The target is an ABM domain-containing protein.

Target sequence: MSNIVELASFYLKKEVSLPDFFQVSDKFNSEFLSVQKGYISRKLLVNGEKWLDLVIWETMEDAQNAVKEFYNSKPALEYASFMLENEGDLLHFSVQKSY

Starting nanobody, numbered sequentially along its chain: QVQLVESGGGLVQAGGSLRLSCAVSGRSLNKFVVGWFRQAPGKEREFVAGIIVTLNIEYVADSAKGRFTISRDNAKNSVYLQMDSLKPEDTALYYCAARPWFLTKPLREPEGYAYWGQGTQVTVSS

The two are predicted to dock like this:
Amino acid sequence: MSNIVELASFYLKKEVSLPDFFQVSDKFNSEFLSVQKGYISRKLLVNGEKWLDLVIWETMEDAQNAVKEFYNSKPALEYASFMLENEGDLLHFSVQKSY
Amino acid sequence: QVQLVESGGGLVQAGGSLRLSCAVSGRSLNKFVVGWFRQAPGKEREFVAGIIVTLNIEYVADSAKGRFTISRDNAKNSVYLQMDSLKPEDTALYYCAARPWFLTKPLREPEGYAYWGQGTQVTVSS
């Protein structure tokens, strides 16, 4: 059984306040991510202007169901509304080995 | 320039099947959520089914659940709507629509879709 690494990359809209962004990120985590089946952990990362949500899921099905539910979730859509459209990507990888 | 062309509509008896195709040109299918919408005379356009192409994640409206299946063919840059167990109430003009897949708007809302086909007529007789 291999866990799934989700990598969601994005850029923030111009003039976004970081405190406001972190507030919607916290709400997204508590009200959406943490209650999804198979959610394990999340790290919100940045390098320069490029942001990355690194999320660990138990199974590919759980990760895919979470994407499906994302579009039905007010806190998830509010979180995403801070991001530049068409500038993001989302990938899922199966963990083959852990060290 | 992105263009969407629907095909496969026609006249079919109740209980029958049709397969609609949406050929996308001008850009890779993987950049899109592709949705099927329909509009019956005197009614508003309503969501039927959609797919987040790059992730192969499918959505189907409650009215079509168990009867309609959406799928993709990346080699042909096309999306298909397999419609089984058709009913007269499925009679409508069916539209294929596309939007960038990383948008913040709900997938079932037509306002989020940037590109639209001309539509293909499906008529289900009793």

Every structure and outcome described here is a model's prediction, and none is an experimental measurement.

## Design 1: I57Q and L107F

What happens when the nanobody takes the polar substitution I57Q in CDR2 and the aromatic L107F in CDR3?

Prediction: The pair is disfavored by the calculation. Neither this design nor the starting one can be placed reliably on the target, so contacts offer no explanation. The starting nanobody remains the running best.

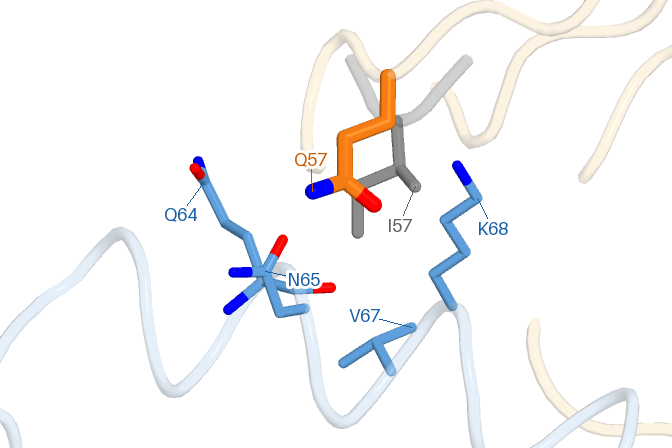
I57Q is shown with the old side chain in gray, the new one in orange, and target Q64, N65, V67 and K68 in blue. Only one of the repeated predictions is pictured each time, with dashes for its possible hydrogen bonds; the description keeps to bonds found in a majority of the models.

## Design 2: E58F

Does it matter if E58F exchanges a negative charge in CDR2 for an aromatic ring?

Prediction: The modelled interaction is about as strong as before. The binding geometry is still uncertain, so we learn little about what this position prefers. The substitution is dropped.

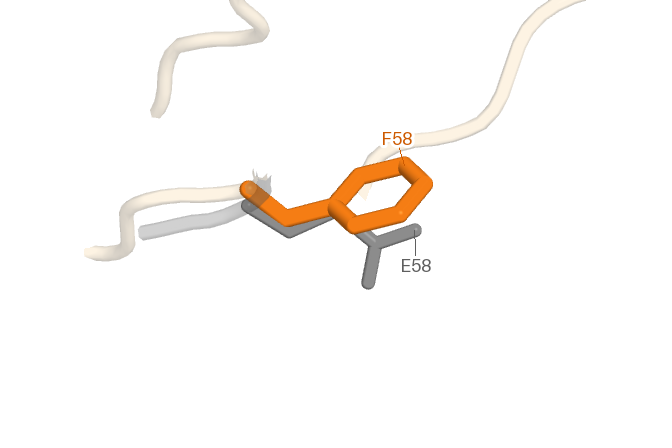
E58F is shown with no target residue near enough to draw.

## Design 3: W101L

What follows when W101L replaces a bulky CDR3 tryptophan with leucine?

Prediction: Computed affinity rises, and this becomes the running best. The nanobody now takes a well-defined position, with the backbone of L101 hydrogen-bonded to target Y71 and the residue resting against target D89. The smaller side chain may let the loop settle where tryptophan could not, although there is no reliable earlier geometry for comparison.

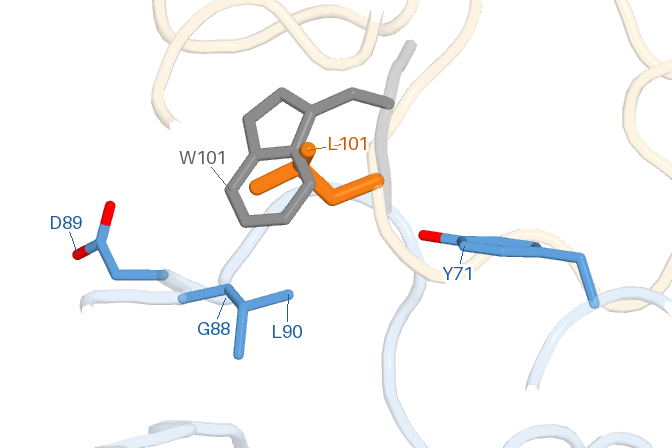
W101L is shown among target Y71, G88, D89 and L90.

## Design 4: L103V

How does CDR3 respond when L103V shortens a nearby side chain by one carbon?

Prediction: The modelled interaction gets stronger, and L103V is carried forward. Valine lies against target E85, as leucine does. Elsewhere, binder K31 gains packing with target D89, while binder L55 leaves target L90 and L91 for packing and a backbone hydrogen bond with Q64. The benefit may therefore come from a shift in how the whole nanobody sits.

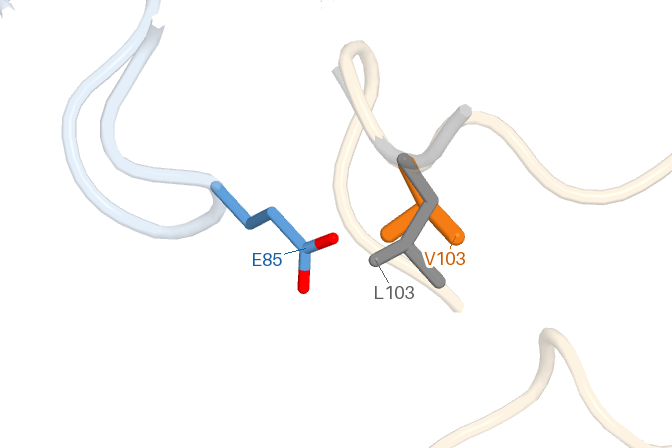
L103V is shown beside target E85.

## Design 5: Y59H and F102Y

What do we get from a smaller ring in CDR2, Y59H, together with an added hydroxyl in CDR3, F102Y?

Prediction: The pair is predicted to be tolerated, with no clear gain, and is not kept. H59 preserves the contact with target K68. Y102 hydrogen-bonds to the target backbone at S9 and D89, stays against F10 and M83, and trades packing at G88 for S9. The K31 and L55 packing changes of design 4 are reversed. New hydrogen bonds may only just repay such losses and the cost of taking a hydroxyl out of water.

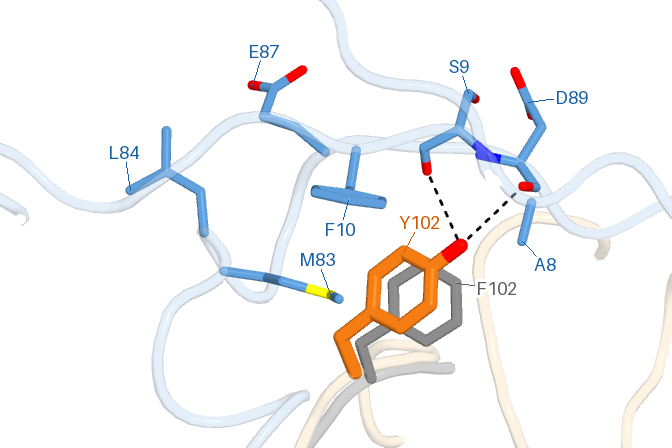
F102Y is shown with target A8, S9, F10, M83, L84, E87 and D89.

## Design 6: L107W

What does a much larger side chain, L107W, do in CDR3?

Prediction: It is predicted to impair binding, so leucine stays. Both residues lie against target Y71, but with tryptophan, binder K31 loses its packing with target D89, and binder L55 gives up its hydrogen bond and packing with target Q64 for L90 and L91. The extra bulk plausibly nudges the other loops out of place.

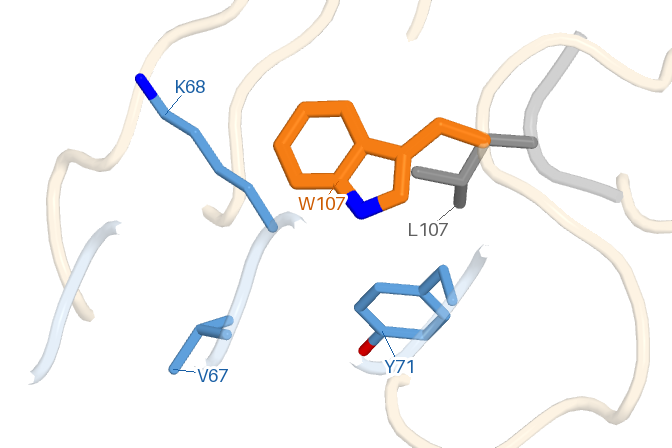
L107W is shown near target V67, K68 and Y71.

## Design 7: I52V and L107G

What if I52V trims a CDR2 side chain while L107G removes one from CDR3?

Prediction: Computed affinity falls, and the running best is unchanged. I52 and L107 both press against target Y71, whereas V52 only grazes V67 and Y71, and G107 scarcely reaches Y71. Binder T104 also loses its packing with target A80. Reduced hydrophobic cover for the tyrosine is a likely cause, though we cannot divide the effect between the substitutions.

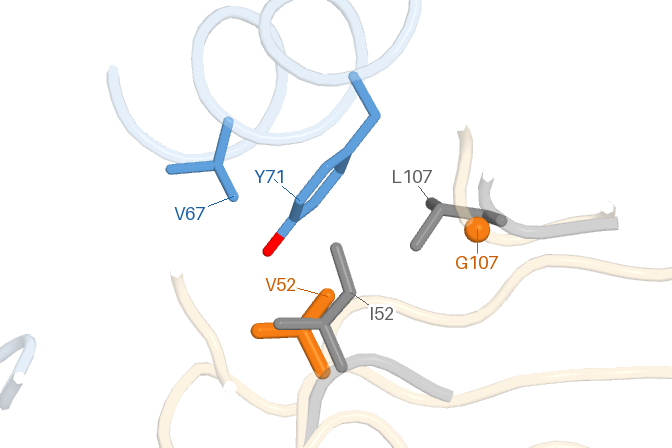
I52V and L107G are shown with target V67 and Y71.

## Design 8: K31R and V33I

Do two conservative substitutions in CDR1, K31R and V33I, make a difference?

Prediction: The calculation favors the pair, and both join the running best. R31 keeps lysine's salt bridge and packing with target D89. I33 settles against target Y71, which valine only brushes, and binder T104 gains contact with target L77. Fuller packing around Y71 is an appealing explanation, but arginine may contribute too.

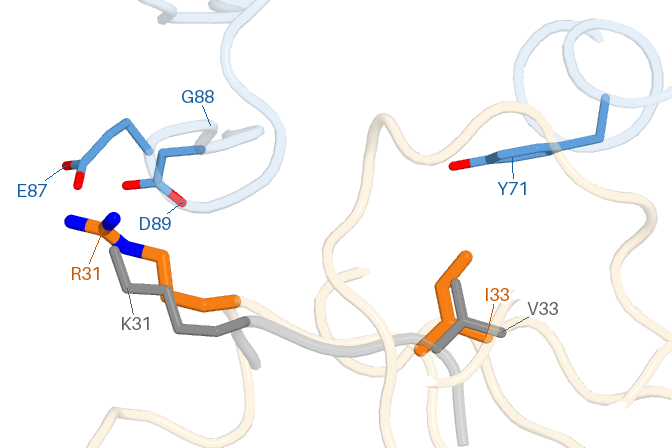
K31R and V33I are shown with target Y71, E87, G88 and D89.

## Design 9: R99L

What is the effect of R99L, which turns a charged CDR3 residue into a hydrophobic one?

Prediction: The modelled interaction gets far weaker, so arginine stays. R99 makes only glancing contact with target Y71, yet with leucine the nanobody has no dependable placement. So slight a contact does not explain the loss. Arginine may support the loop's shape or complement the acidic target surface nearby.

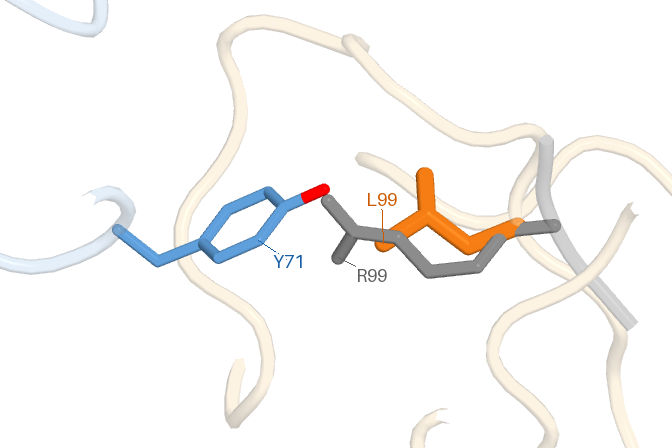
R99L is shown beside target Y71.

## Design 10: L55Y and F102V

Suppose CDR2 gains a ring through L55Y while CDR3 loses one through F102V: what do you expect?

Prediction: The combination is predicted to be very damaging and is discarded. In the running best, L55 lies against target Q64, V67 and H92, its backbone hydrogen-bonded to Q64, and F102 nestles among target F10, M83 and G88. Afterward, the binding geometry is uncertain. Tyrosine could crowd its site, valine could leave a cavity, or both.

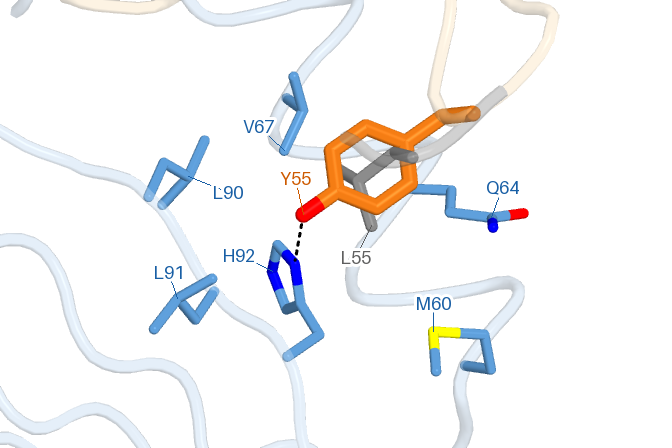
L55Y is shown with target M60, Q64, V67, L90, L91 and H92.

## Design 11: I33F and L107I

How do two changes of hydrophobic shape fare, I33F in CDR1 and L107I in CDR3?

Prediction: They are predicted to impair binding, and neither is kept. I33 and L107 both meet target Y71, but their replacements hold no consistent contact with the target. Binder L101 also loses its packing with target D89. Shape seems to matter here beyond hydrophobicity, although either substitution could be responsible.

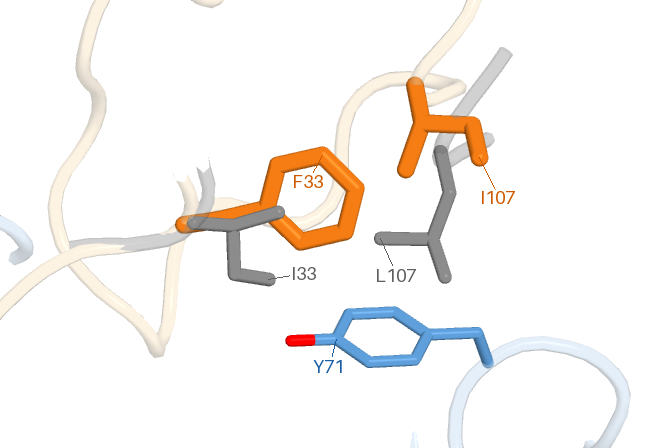
I33F and L107I are shown with target Y71.

## Design 12: T54I

What happens in CDR2 when T54I keeps a branched side chain but gives up the hydroxyl?

Prediction: Computed affinity falls sharply, and threonine is retained. T54 hydrogen-bonds to the backbone of target L90. Isoleucine's side chain cannot make that bond, and the model no longer settles on a clear complex. The missing hydroxyl, the added bulk or both may account for this.

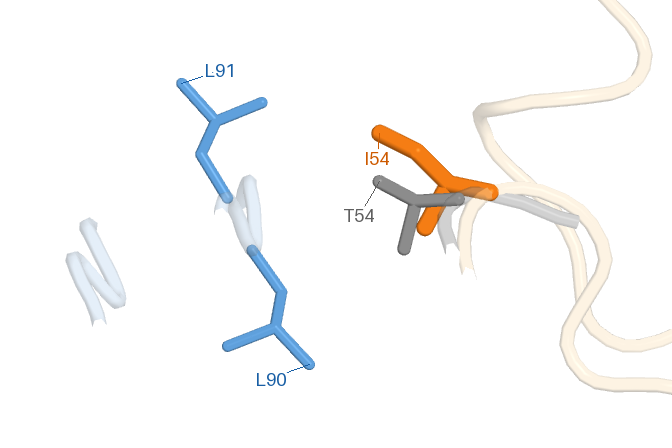
T54I is shown next to target L90 and L91.

## Design 13: R99W and P100Q

What comes of changing two CDR3 neighbors at once, with R99W and P100Q?

Prediction: The calculation strongly disfavors the pair, and the running best stands. Beforehand, R99 skims target Y71 and P100 rests against target E85 and N86. Afterward, no placement can be trusted. The result echoes design 9, consistent with a need for R99, but the role of P100Q is unresolved.

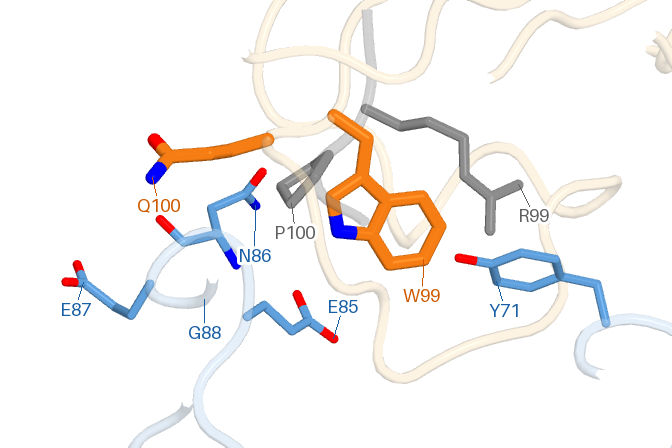
R99W and P100Q are shown with target Y71, E85, N86, E87 and G88.

## Design 14: T104G

What if T104G removes a CDR3 side chain altogether?

Prediction: Computed affinity rises greatly, giving a new running best. T104 sits against the helical target residues L77, A80 and S81, which glycine hardly touches. Meanwhile, the backbone of binder E58 gains a hydrogen bond to target K68, binder R99 closes onto target Y71, and binder F102 shifts from target F10 to A8. Binder L55 loses its hold on target Q64. Glycine's small size and backbone freedom may permit a better overall fit, outweighing the lost local packing.

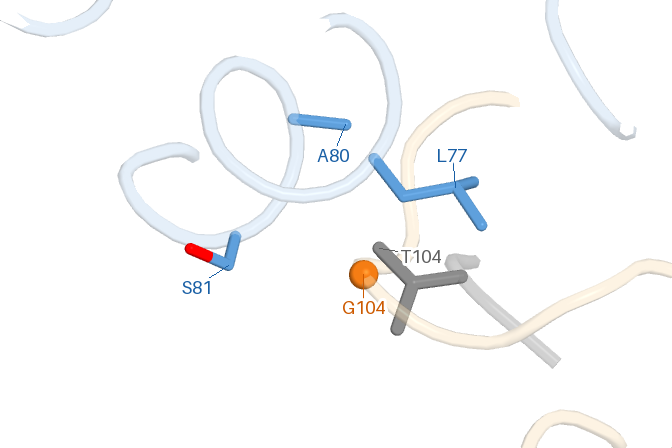
T104G is shown with target L77, A80 and S81.

## Design 15: K105L

Does removing the positive charge at the next CDR3 position, with K105L, change anything?

Prediction: Computed affinity is essentially unchanged, so lysine stays. Either residue only brushes target L77. Binder L55 gains packing with target L90, while binder R99 loses it with target Y71. Position 105 appears to lie at the rim, where this exchange matters little.

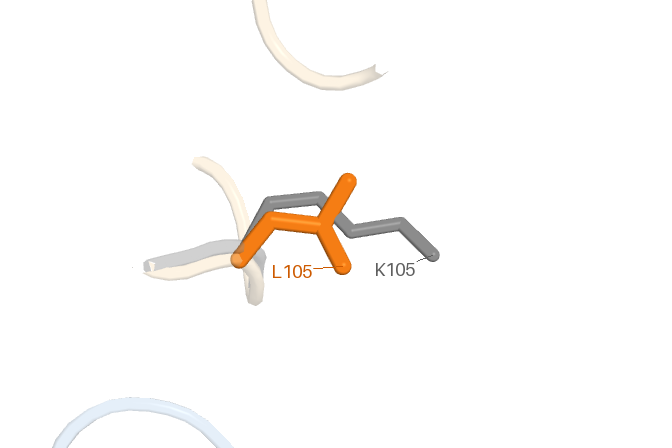
K105L is shown without target residues, as none is close enough.

## Design 16: P100G and L107V

How does CDR3 fare with a flexible residue in place of a rigid one, P100G, plus the shorter L107V?

Prediction: The pair is predicted to improve binding and is carried forward. Proline's packing against target E85 and N86 gives way to a hydrogen bond from the G100 backbone to N86, while V107 maintains contact with target Y71. Binder R31 gains hydrogen bonds to the target backbone at E87 and G88, though binder F102 loses packing with target D89. Glycine offers a backbone NH that proline lacks, which may help, but neither substitution is tested alone.

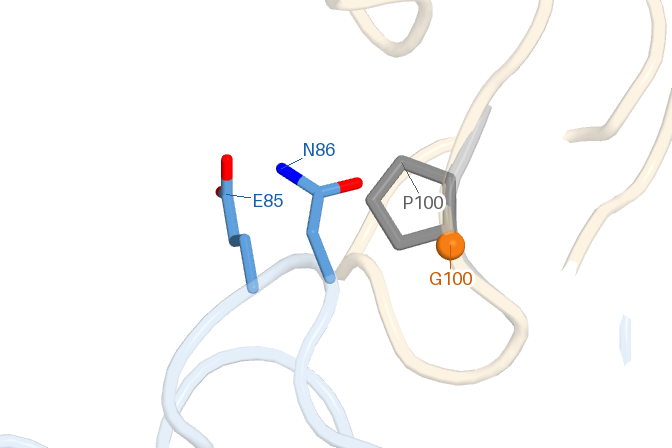
P100G is shown beside target E85 and N86.

## Design 17: L101P

What happens when L101P constrains the CDR3 backbone with a proline?

Prediction: The modelled interaction holds about steady, and leucine is kept. P101 preserves the backbone hydrogen bond to target Y71 and the packing with D89 and L90, adding G88. Since proline has no backbone NH, that bond presumably uses the carbonyl. Binder L55 regains packing with target Q64, but binder R31 loses its bond to target E87, so the changes may cancel.

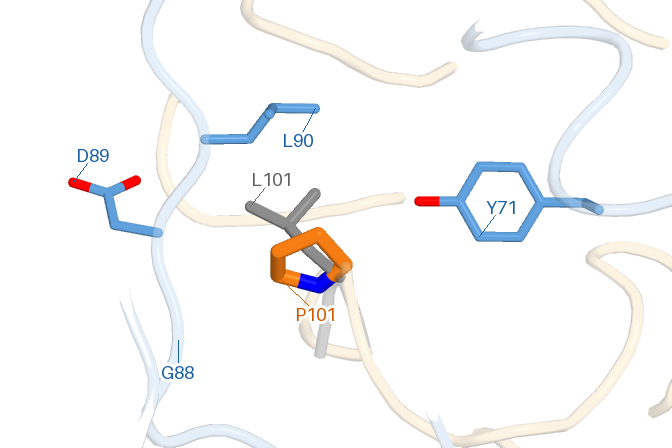
L101P is shown among target Y71, G88, D89 and L90.

## Design 18: I52W and V103E

What results from a large ring in CDR2, I52W, combined with a negative charge in CDR3, V103E?

Prediction: The modelled interaction becomes much weaker, and both are rejected. W52 extends isoleucine's contact with target Y71 to V67 and L90. E103 still lies against target E85, but now brings like charges together. Binder R31 loses its salt bridge and packing with target D89, and binder Y59 loses its hydrogen bond to the backbone of target K68. Repulsion is a plausible cause, though tryptophan's bulk may also disturb the fit.

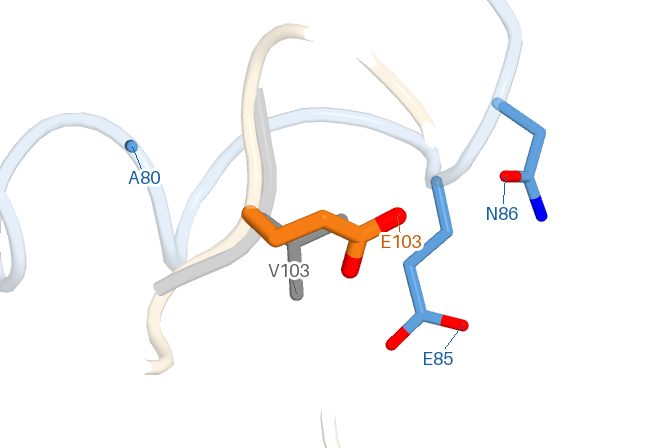
V103E is shown with target A80, E85 and N86.

## What this target wants

Design 16 is the overall best, with predicted binding far better than at the start and a confidently modelled interface. It carries K31R, V33I, P100G, W101L, L103V, T104G and L107V.

Final sequence: QVQLVESGGGLVQAGGSLRLSCAVSGRSLNRFIVGWFRQAPGKEREFVAGIIVTLNIEYVADSAKGRFTISRDNAKNSVYLQMDSLKPEDTALYYCAARGLFVGKPVREPEGYAYWGQGTQVTVSS

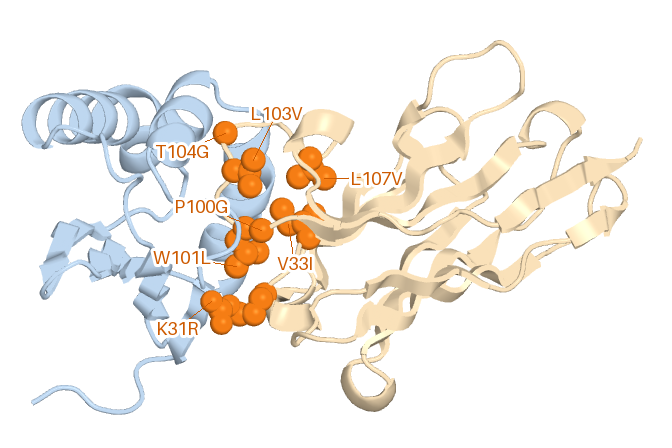
The final complex is shown with the target in pale blue, the binder in pale orange, and side chains that differ from the start as orange spheres.

The predictions favor surrounding target Y71 with moderately sized aliphatic side chains, binder I33, I52 and V107, joined by R99 and the backbone of L101. Further packing comes from binder L55, I57 and Y59 along the target helix bearing Q64, V67 and K68, from aromatic F102 against target A8, M83 and G88, and from P106 against target L77.

Along the target's acidic stretch from E85 to D89, they favor hydrogen bonds from binder R27, R31 and the G100 backbone, a salt bridge from R31, and a small uncharged residue at 103. They also prefer leucine or proline to tryptophan at binder position 101, and strongly prefer glycine to threonine at 104.

In the binder, the calculations argue against hydrophobic replacements for R99 or T54 and against tryptophan at 107. With less certainty, because the substitutions come in pairs, they also discourage aromatic rings at 33, 52 or 55, loss of the ring at 102, glycine at 107, and a negative charge facing target E85.